# Nanobody substitutions against a cyanophage baseplate protein

The target is the cyanophage baseplate Pam3 plug gp18 domain-containing protein, or possibly one domain of it.

Target sequence: MALLEIPLRAEPSQALSLVLGGQDVTLRLFTRDMDDRPRLYCDLMASGVWVWRGRLCHNGQGLKLYDYLPFEGDLVFVDMQADADPQWSGLGDRWRLVWGTDADWAALLADKEEA

Starting nanobody, numbered sequentially rather than by an antibody scheme: QLQLVESGGGLVQAGGSLRLSCTASGFSDVMGWFRQGPGKEREFVASISADGVLTYYADSVKGRFTISRDNAKNTLYLQMNSLKSEDTAVYYCAAQKSRLFVGFRDESKYGYWGKGTRVTVSS

Modelled complex:
Amino acid sequence: MALLEIPLRAEPSQALSLVLGGQDVTLRLFTRDMDDRPRLYCDLMASGVWVWRGRLCHNGQGLKLYDYLPFEGDLVFVDMQADADPQWSGLGDRWRLVWGTDADWAALLADKEEA
Amino acid sequence: QLQLVESGGGLVQAGGSLRLSCTASGFSDVMGWFRQGPGKEREFVASISADGVLTYYADSVKGRFTISRDNAKNTLYLQMNSLKSEDTAVYYCAAQKSRLFVGFRDESKYGYWGKGTRVTVSS
């Protein structure tokens, strides 16, 4: 069982089409200058349906937010350097985006508490 | 209690190569290598996630060092190529205590440590 890294470019906005767990996904990342600082937002379409739009990307937090949404698994940003929210200039290097099924995430969470 | 034992250190000439190994007594998630040179504070070298999908390197070693792991043997590796005198240090294997997908280079996130293996790079 393994997470899948989503290849990102260091760009203020980008869109990707990919297949995650058999699901056709369109992922859009875009930057808005809210409160005089850039913030990264995400839209996700899965299997022809917009699952969410305008989701603010926080580091270490699943983008799905609600288990009932029609998307298997979840996407999580990982700050390789510290614990700060992702910014476009560091995408693909400092901030990596990973996908895993609900089982993948559950297994990773459970294993660490036993070590 | 997870135990980590490093091996593979030694004396090597500048420009040479060395492969460090770290055997763990059980499964661990994020693992990494840190090093402490003479008179210096311990610094991050490289880290790797449990499935190997995420790796991260200090700028000073990018392109020269490669981190890898063999989970069937509970063993972490560091392949060090193009060694420089500045790489002289005691190298420590480390593993994170709790699952955190943040701060792969952050020393404070690592709760298990080996005793280290000495690497000396001569001119």

All structures and binding outcomes here are computed, and none has been measured.

## The target's 79–83 loop and N-terminus

What does Gly103Trp do to the nanobody? Predicted affinity decreases. The glycine forms backbone hydrogen bonds with target Asp79 and Ala82, and such a close approach may leave no room for tryptophan. This candidate cannot be placed reliably, so its contacts are unknown, and the starting sequence remains the working design.

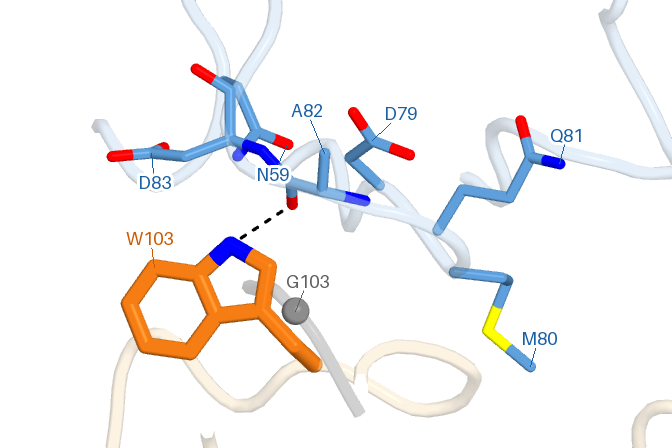
Gly103Trp, with the old residue in gray, the new one in orange, and target residues including Asp79 and Ala82 in blue. Here and below, any dashes link polar atoms that lie close in one sampled model; the text follows the consensus of the predictions, so the two can differ.

How does tryptophan fare elsewhere, as Asp51Trp? Predicted affinity is about the same, and Asp51 stays. A hydrogen bond to the backbone of target Leu3 gives way to packing against target Met1, Leu3 and Leu108. Binder Val53 reaches target Leu4 while binder Phe101 leaves Leu3, so gains and losses may cancel.

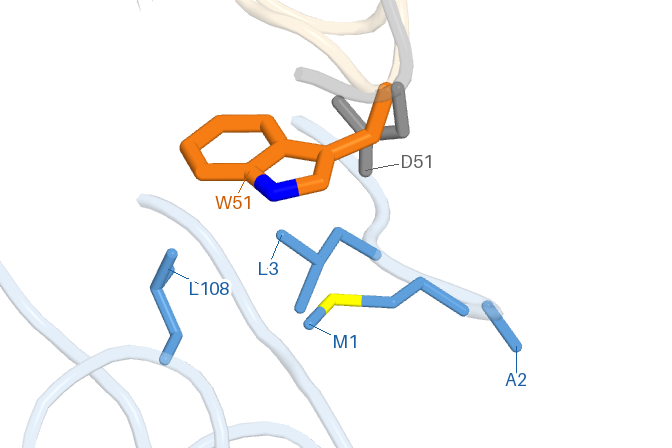
Asp51Trp beside target Met1, Ala2, Leu3 and Leu108.

What follows from Arg105Ala? Predicted affinity increases greatly, and alanine enters the working design. The backbone hydrogen bond with target Met80 survives, while the arginine's packing on target Gln81 disappears. These contacts do not explain the gain, though a long, charged side chain may have been costly to accommodate.

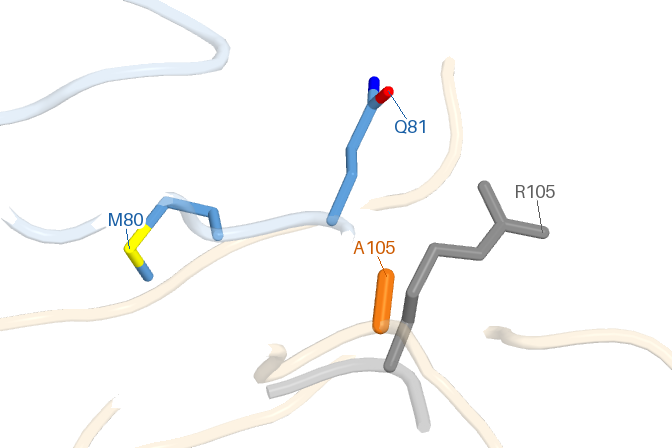
Arg105Ala with target Met80 and Gln81.

## The target's helix and neighboring loops

What happens with Asp29Ile/Phe101Leu? The pair is computed to be favorable, and both are carried forward. Asp29 only grazed target Leu108, whereas isoleucine rests against Leu108 and Leu109, a nonpolar match for that helix. Leu101 retains the phenylalanine's contacts with target Val78 and Trp105 but not Leu3. Binder Arg99 also gains a salt bridge to target Asp111, and binder Gln1 a backbone hydrogen bond to target Glu114. Neither substitution can be credited alone.

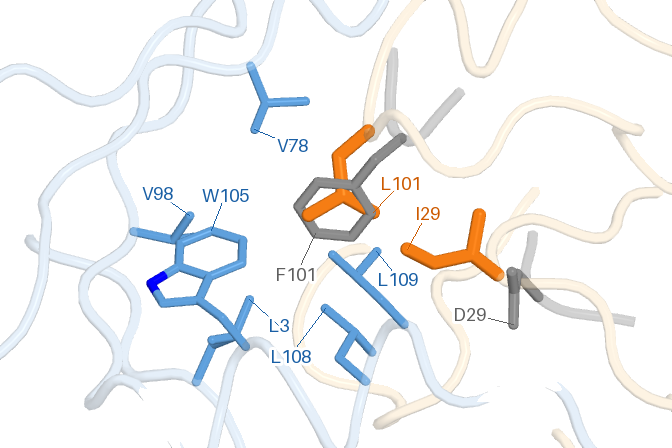
Asp29Ile/Phe101Leu with target Leu3, Val78, Trp105, Leu108 and Leu109.

Where does Asp51Leu/Tyr56Pro lead? It brings a large decrease in predicted affinity, with no trustworthy bound structure, and is set aside. Asp51 hydrogen-bonded to the backbone of target Leu3, while Tyr56 lay against target Met80 and hydrogen-bonded to Gln81. Neither new side chain can supply those bonds, and proline may also distort the binder's backbone.

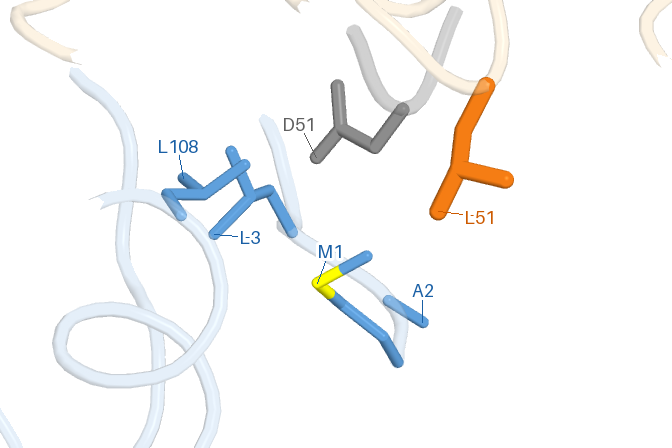
Asp51Leu near target Met1, Ala2, Leu3 and Leu108.

And what of Leu101Phe/Gly103Arg? This candidate is computed to be strongly unfavorable. Position 101 trades target Val78 and Trp105 for Leu3 and Leu108. Arg103 leans on target Ala82 and Asp83, keeping the backbone bond to Asp79 but losing the one to Ala82. Binder Gln1, Phe27 and Ile29 lose contacts too, suggesting a wider shift that a new salt bridge from binder Lys62 to target Asp93 does not offset.

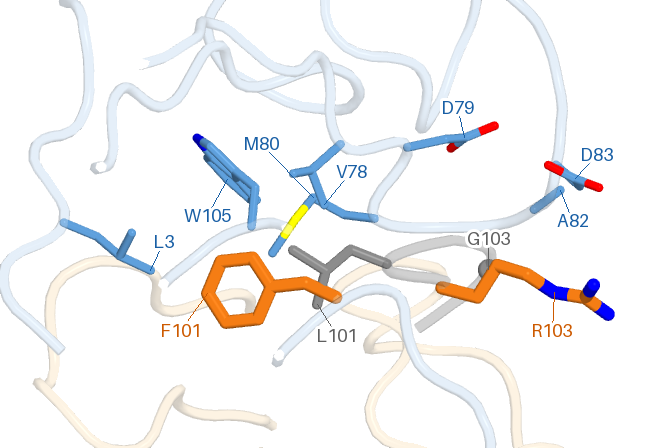
Leu101Phe/Gly103Arg with target Leu3, Val78, Asp79, Ala82 and Asp83.

How does Phe27Asp/Val102Ser compare? Predicted affinity increases, and the working design takes both. Asp27 replaces packing on target Lys112 with a salt bridge. Val102 sat against target Asp83, whereas serine only brushes that acidic loop, where a small polar group may be more comfortable. Binder Lys109 gains a salt bridge to Asp83, although binder Arg99 loses its own and some packing on the target's helix goes. Each substitution's share is unresolved.

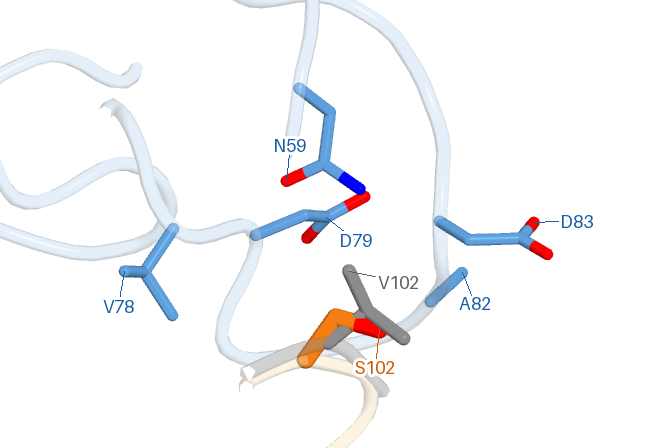
Val102Ser among target Asn59, Val78, Asp79, Ala82 and Asp83.

## The target's strands and the loop beside them

Does Val53Leu make a difference? It is computed to be roughly neutral, so valine stays. Leucine extends the contact with target Leu3 to Leu4, Glu5 and Val98. However, binder Asp51 loses its hydrogen bond and binder Leu54 leaves Glu5, so the added packing seems to come at its neighbors' expense.

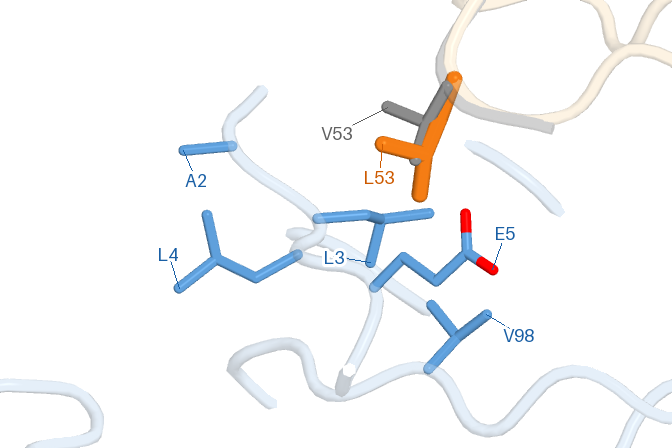
Val53Leu beside target Leu3, Leu4, Glu5 and Val98.

What is the effect of Leu54Ile/Tyr56Thr? Predicted affinity decreases sharply. Leu54 spanned target Glu5, Val78, Met80, Arg96 and Val98, but isoleucine, which branches closer to the backbone, reaches only Met80 and Val98. Thr56 keeps Met80 and hydrogen-bonds to Arg96, yet gives up the tyrosine's contacts with target Gln81 and Asp93. Together they probably cover too little of this surface.

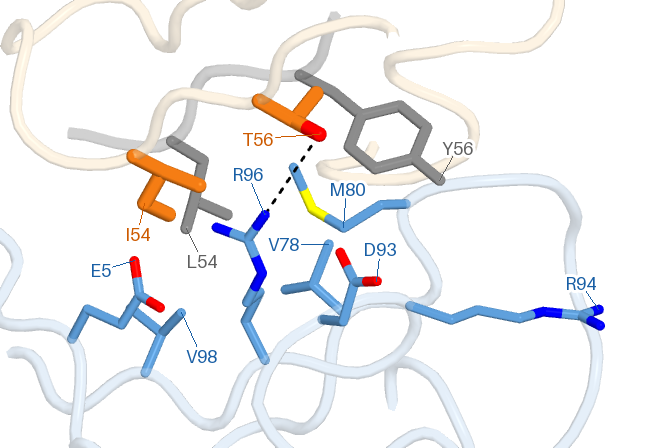
Leu54Ile/Tyr56Thr with target Glu5, Val78, Met80, Arg96 and Val98.

What does Ser102Asn/Gly103Tyr bring? The combination is computed to be highly unfavorable. Asparagine, like serine, hardly meets the target. Tyr103 rests on target Ala82 and Asp83 but lacks the glycine's backbone bonds, and binder Ala105 loses its bond to target Met80. A bulky residue at 103 appears to pry the two backbones apart.

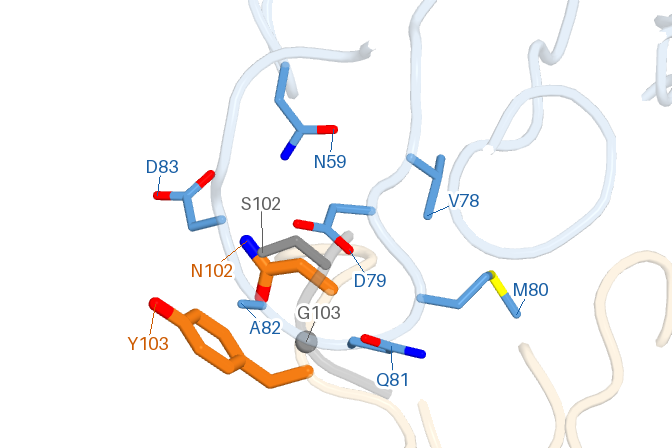
Ser102Asn/Gly103Tyr with target Asp79, Met80, Ala82 and Asp83.

What if a binder charge is reversed by Lys109Glu? Predicted affinity hardly moves, and lysine is retained. Its salt bridge with target Asp83 vanishes, and glutamate finds no lasting partner. The bridge probably contributes little, as is common where water competes for both charges.

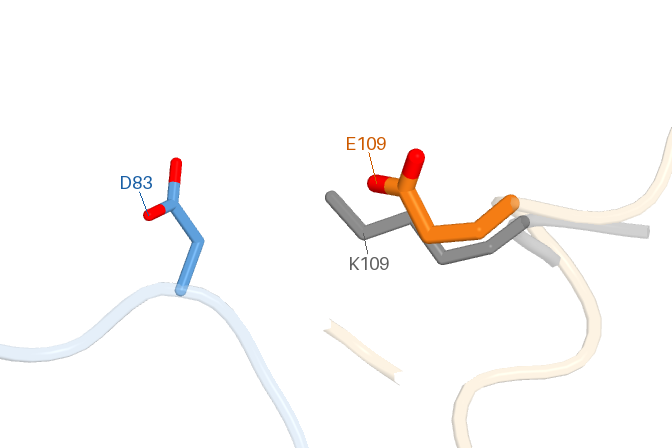
Binder Lys109Glu with target Asp83.

## Between the target's N-terminus and helix

How is Leu101Ser received? It is computed to be unfavorable. In the working design leucine packs against target Val78, which serine scarcely reaches. New contacts from binder Lys62 and Ser102 do not make up the difference, suggesting that position 101 needs nonpolar bulk.

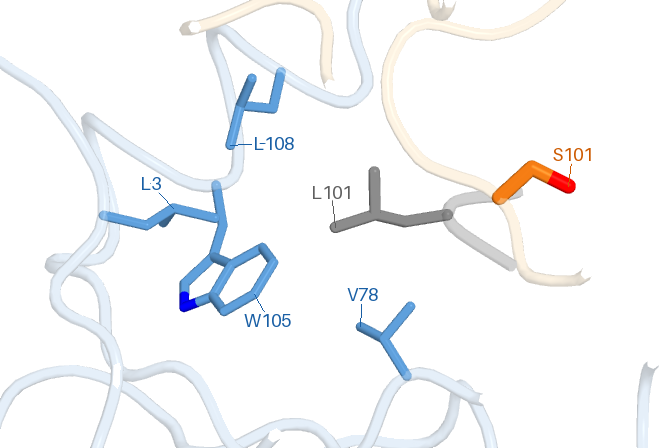
Leu101Ser near target Leu3, Val78, Trp105 and Leu108.

What about Asp51Ser? Predicted affinity decreases. Aspartate touched target Ala2 and hydrogen-bonded to the Leu3 backbone, while serine merely skims Leu3. Serine seems too short to keep that bond and too small to replace it with packing, as tryptophan may have done. A new bond from binder Ser102 to target Ala82 does not compensate.

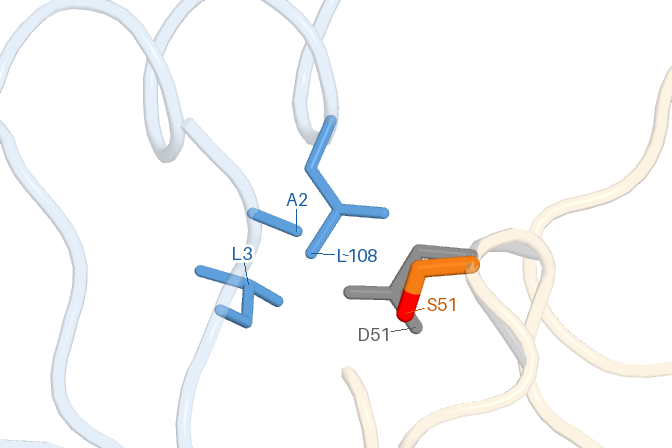
Asp51Ser beside target Ala2, Leu3 and Leu108.

What comes of restoring two phenylalanines with Asp27Phe/Leu101Phe? Predicted affinity is essentially unchanged, so neither is adopted. Position 27 exchanges its salt bridge with target Lys112 for packing on target Met1. Phe101 adds target Leu3, Trp105 and Leu108 to the Val78 contact. Broader packing may balance the lost bridge, or both changes may matter little.

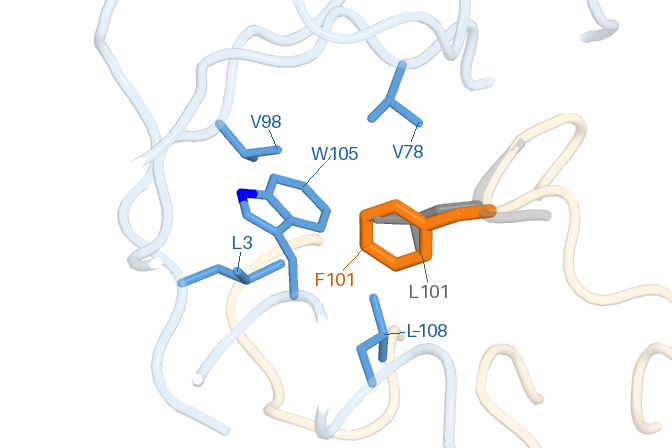
Leu101Phe with target Leu3, Val78, Trp105 and Leu108.

## Around target Met80 and Leu108

How does Tyr56Asn/Ser102Asn turn out? The pair is computed to be unfavorable. Asn56 still touches target Met80 but loses the tyrosine's packing on Gln81 and Asp93, along with its hydrogen bond to Gln81. Position 102 keeps the same faint contacts, which points toward the missing ring as the cause without isolating it.

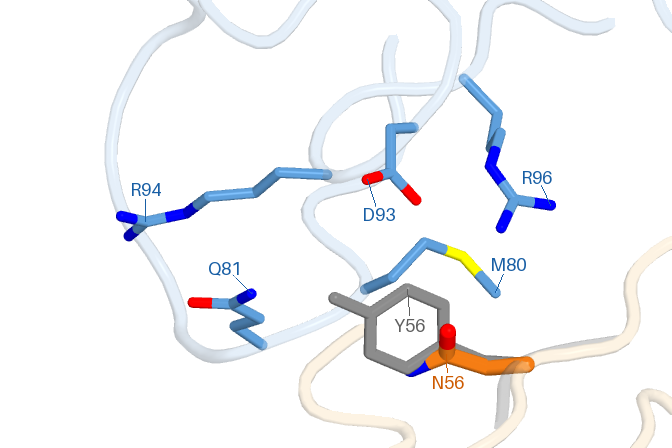
Tyr56Asn with target Met80, Gln81 and Asp93.

Which way does Ala50Tyr/Lys109Arg go? Predicted affinity stays about level, and the working design is unchanged. Tyrosine packs against target Leu108, which alanine only approached, while arginine does not keep the lysine's bridge to target Asp83. Both contacts may be peripheral.

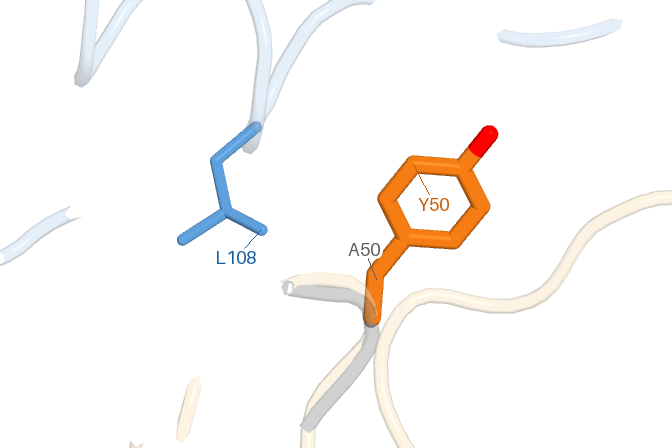
Ala50Tyr beside target Leu108.

What results from Gly52Asn/Phe104Leu? Predicted affinity decreases. Position 52 has no stable target contact before or after. Leu104 keeps the backbone bond and packing with target Met80 but loses the phenylalanine's reach to target Val78. That is a plausible cause, though replacing a flexible glycine could carry its own cost.

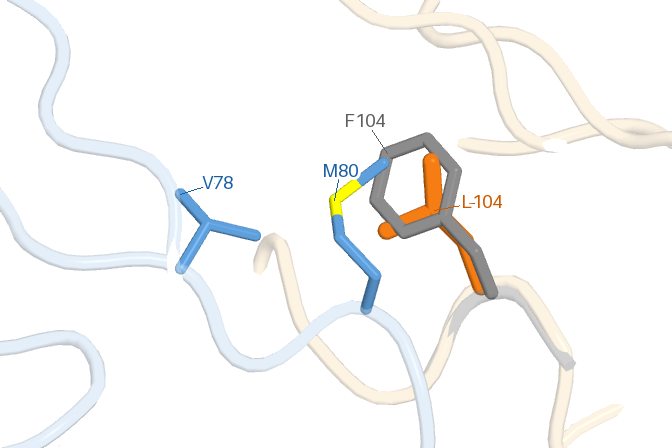
Phe104Leu with target Val78 and Met80.

What does Phe104Asp do? It is computed to be very unfavorable. The backbone bond and packing with target Met80 persist, but both this residue and binder Leu54 lose target Val78. Binder Asp59 also comes near the like-charged target Asp93, even as binder Lys62 pairs with it. Placing a carboxylate against a nonpolar patch probably costs hydration with little in return.

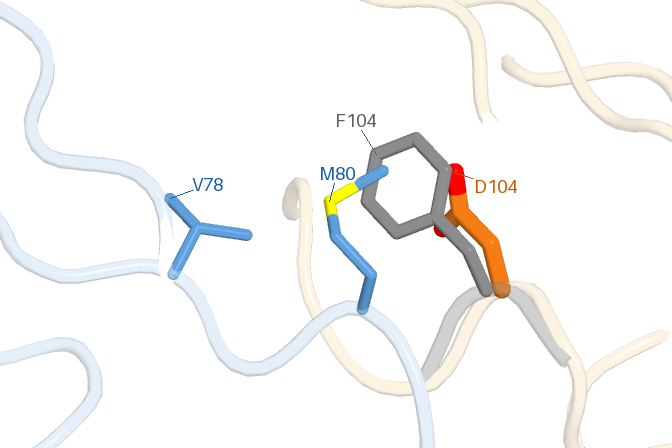
Phe104Asp with target Val78 and Met80.

## The interface as a whole

The best design overall carries Phe27Asp/Asp29Ile/Phe101Leu/Val102Ser/Arg105Ala. Its predicted affinity is far above that of the starting nanobody, and its interface is modelled with confidence.

Final sequence: QLQLVESGGGLVQAGGSLRLSCTASGDSIVMGWFRQGPGKEREFVASISADGVLTYYADSVKGRFTISRDNAKNTLYLQMNSLKSEDTAVYYCAAQKSRLLSGFADESKYGYWGKGTRVTVSS

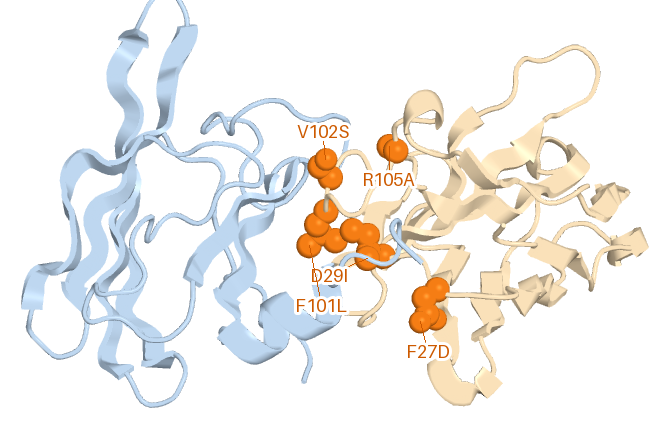
The final complex, with the target in pale blue, the binder in pale orange and side chains that differ from the start as orange spheres.

The predictions favor a binder that covers the nonpolar surface around target Val78, Met80 and Val98 while pairing its backbone with the adjacent loop. Binder Leu54, Tyr56 and Phe104 provide the cover, with the tyrosine also hydrogen-bonding to target Gln81, and position 101 adds a sizeable hydrophobic side chain such as leucine. Binder Gly103, Phe104 and Ala105 make the backbone bonds to target Asp79, Met80 and Ala82, with alanine much preferred to arginine at 105.

At the edges, the predictions favor binder Asp51 for its bond to the target's N-terminal backbone. Ile29 against the target's helix, Asp27 opposite target Lys112 and a small, polar Ser102 also fit, though each was favorable only as part of a pair. They disfavor bulk at 103, a charged aspartate at 104, serine at 51 or 101, and combinations that remove the ring at 56. Extra packing at 50, 51 or 53 brings no clear predicted gain.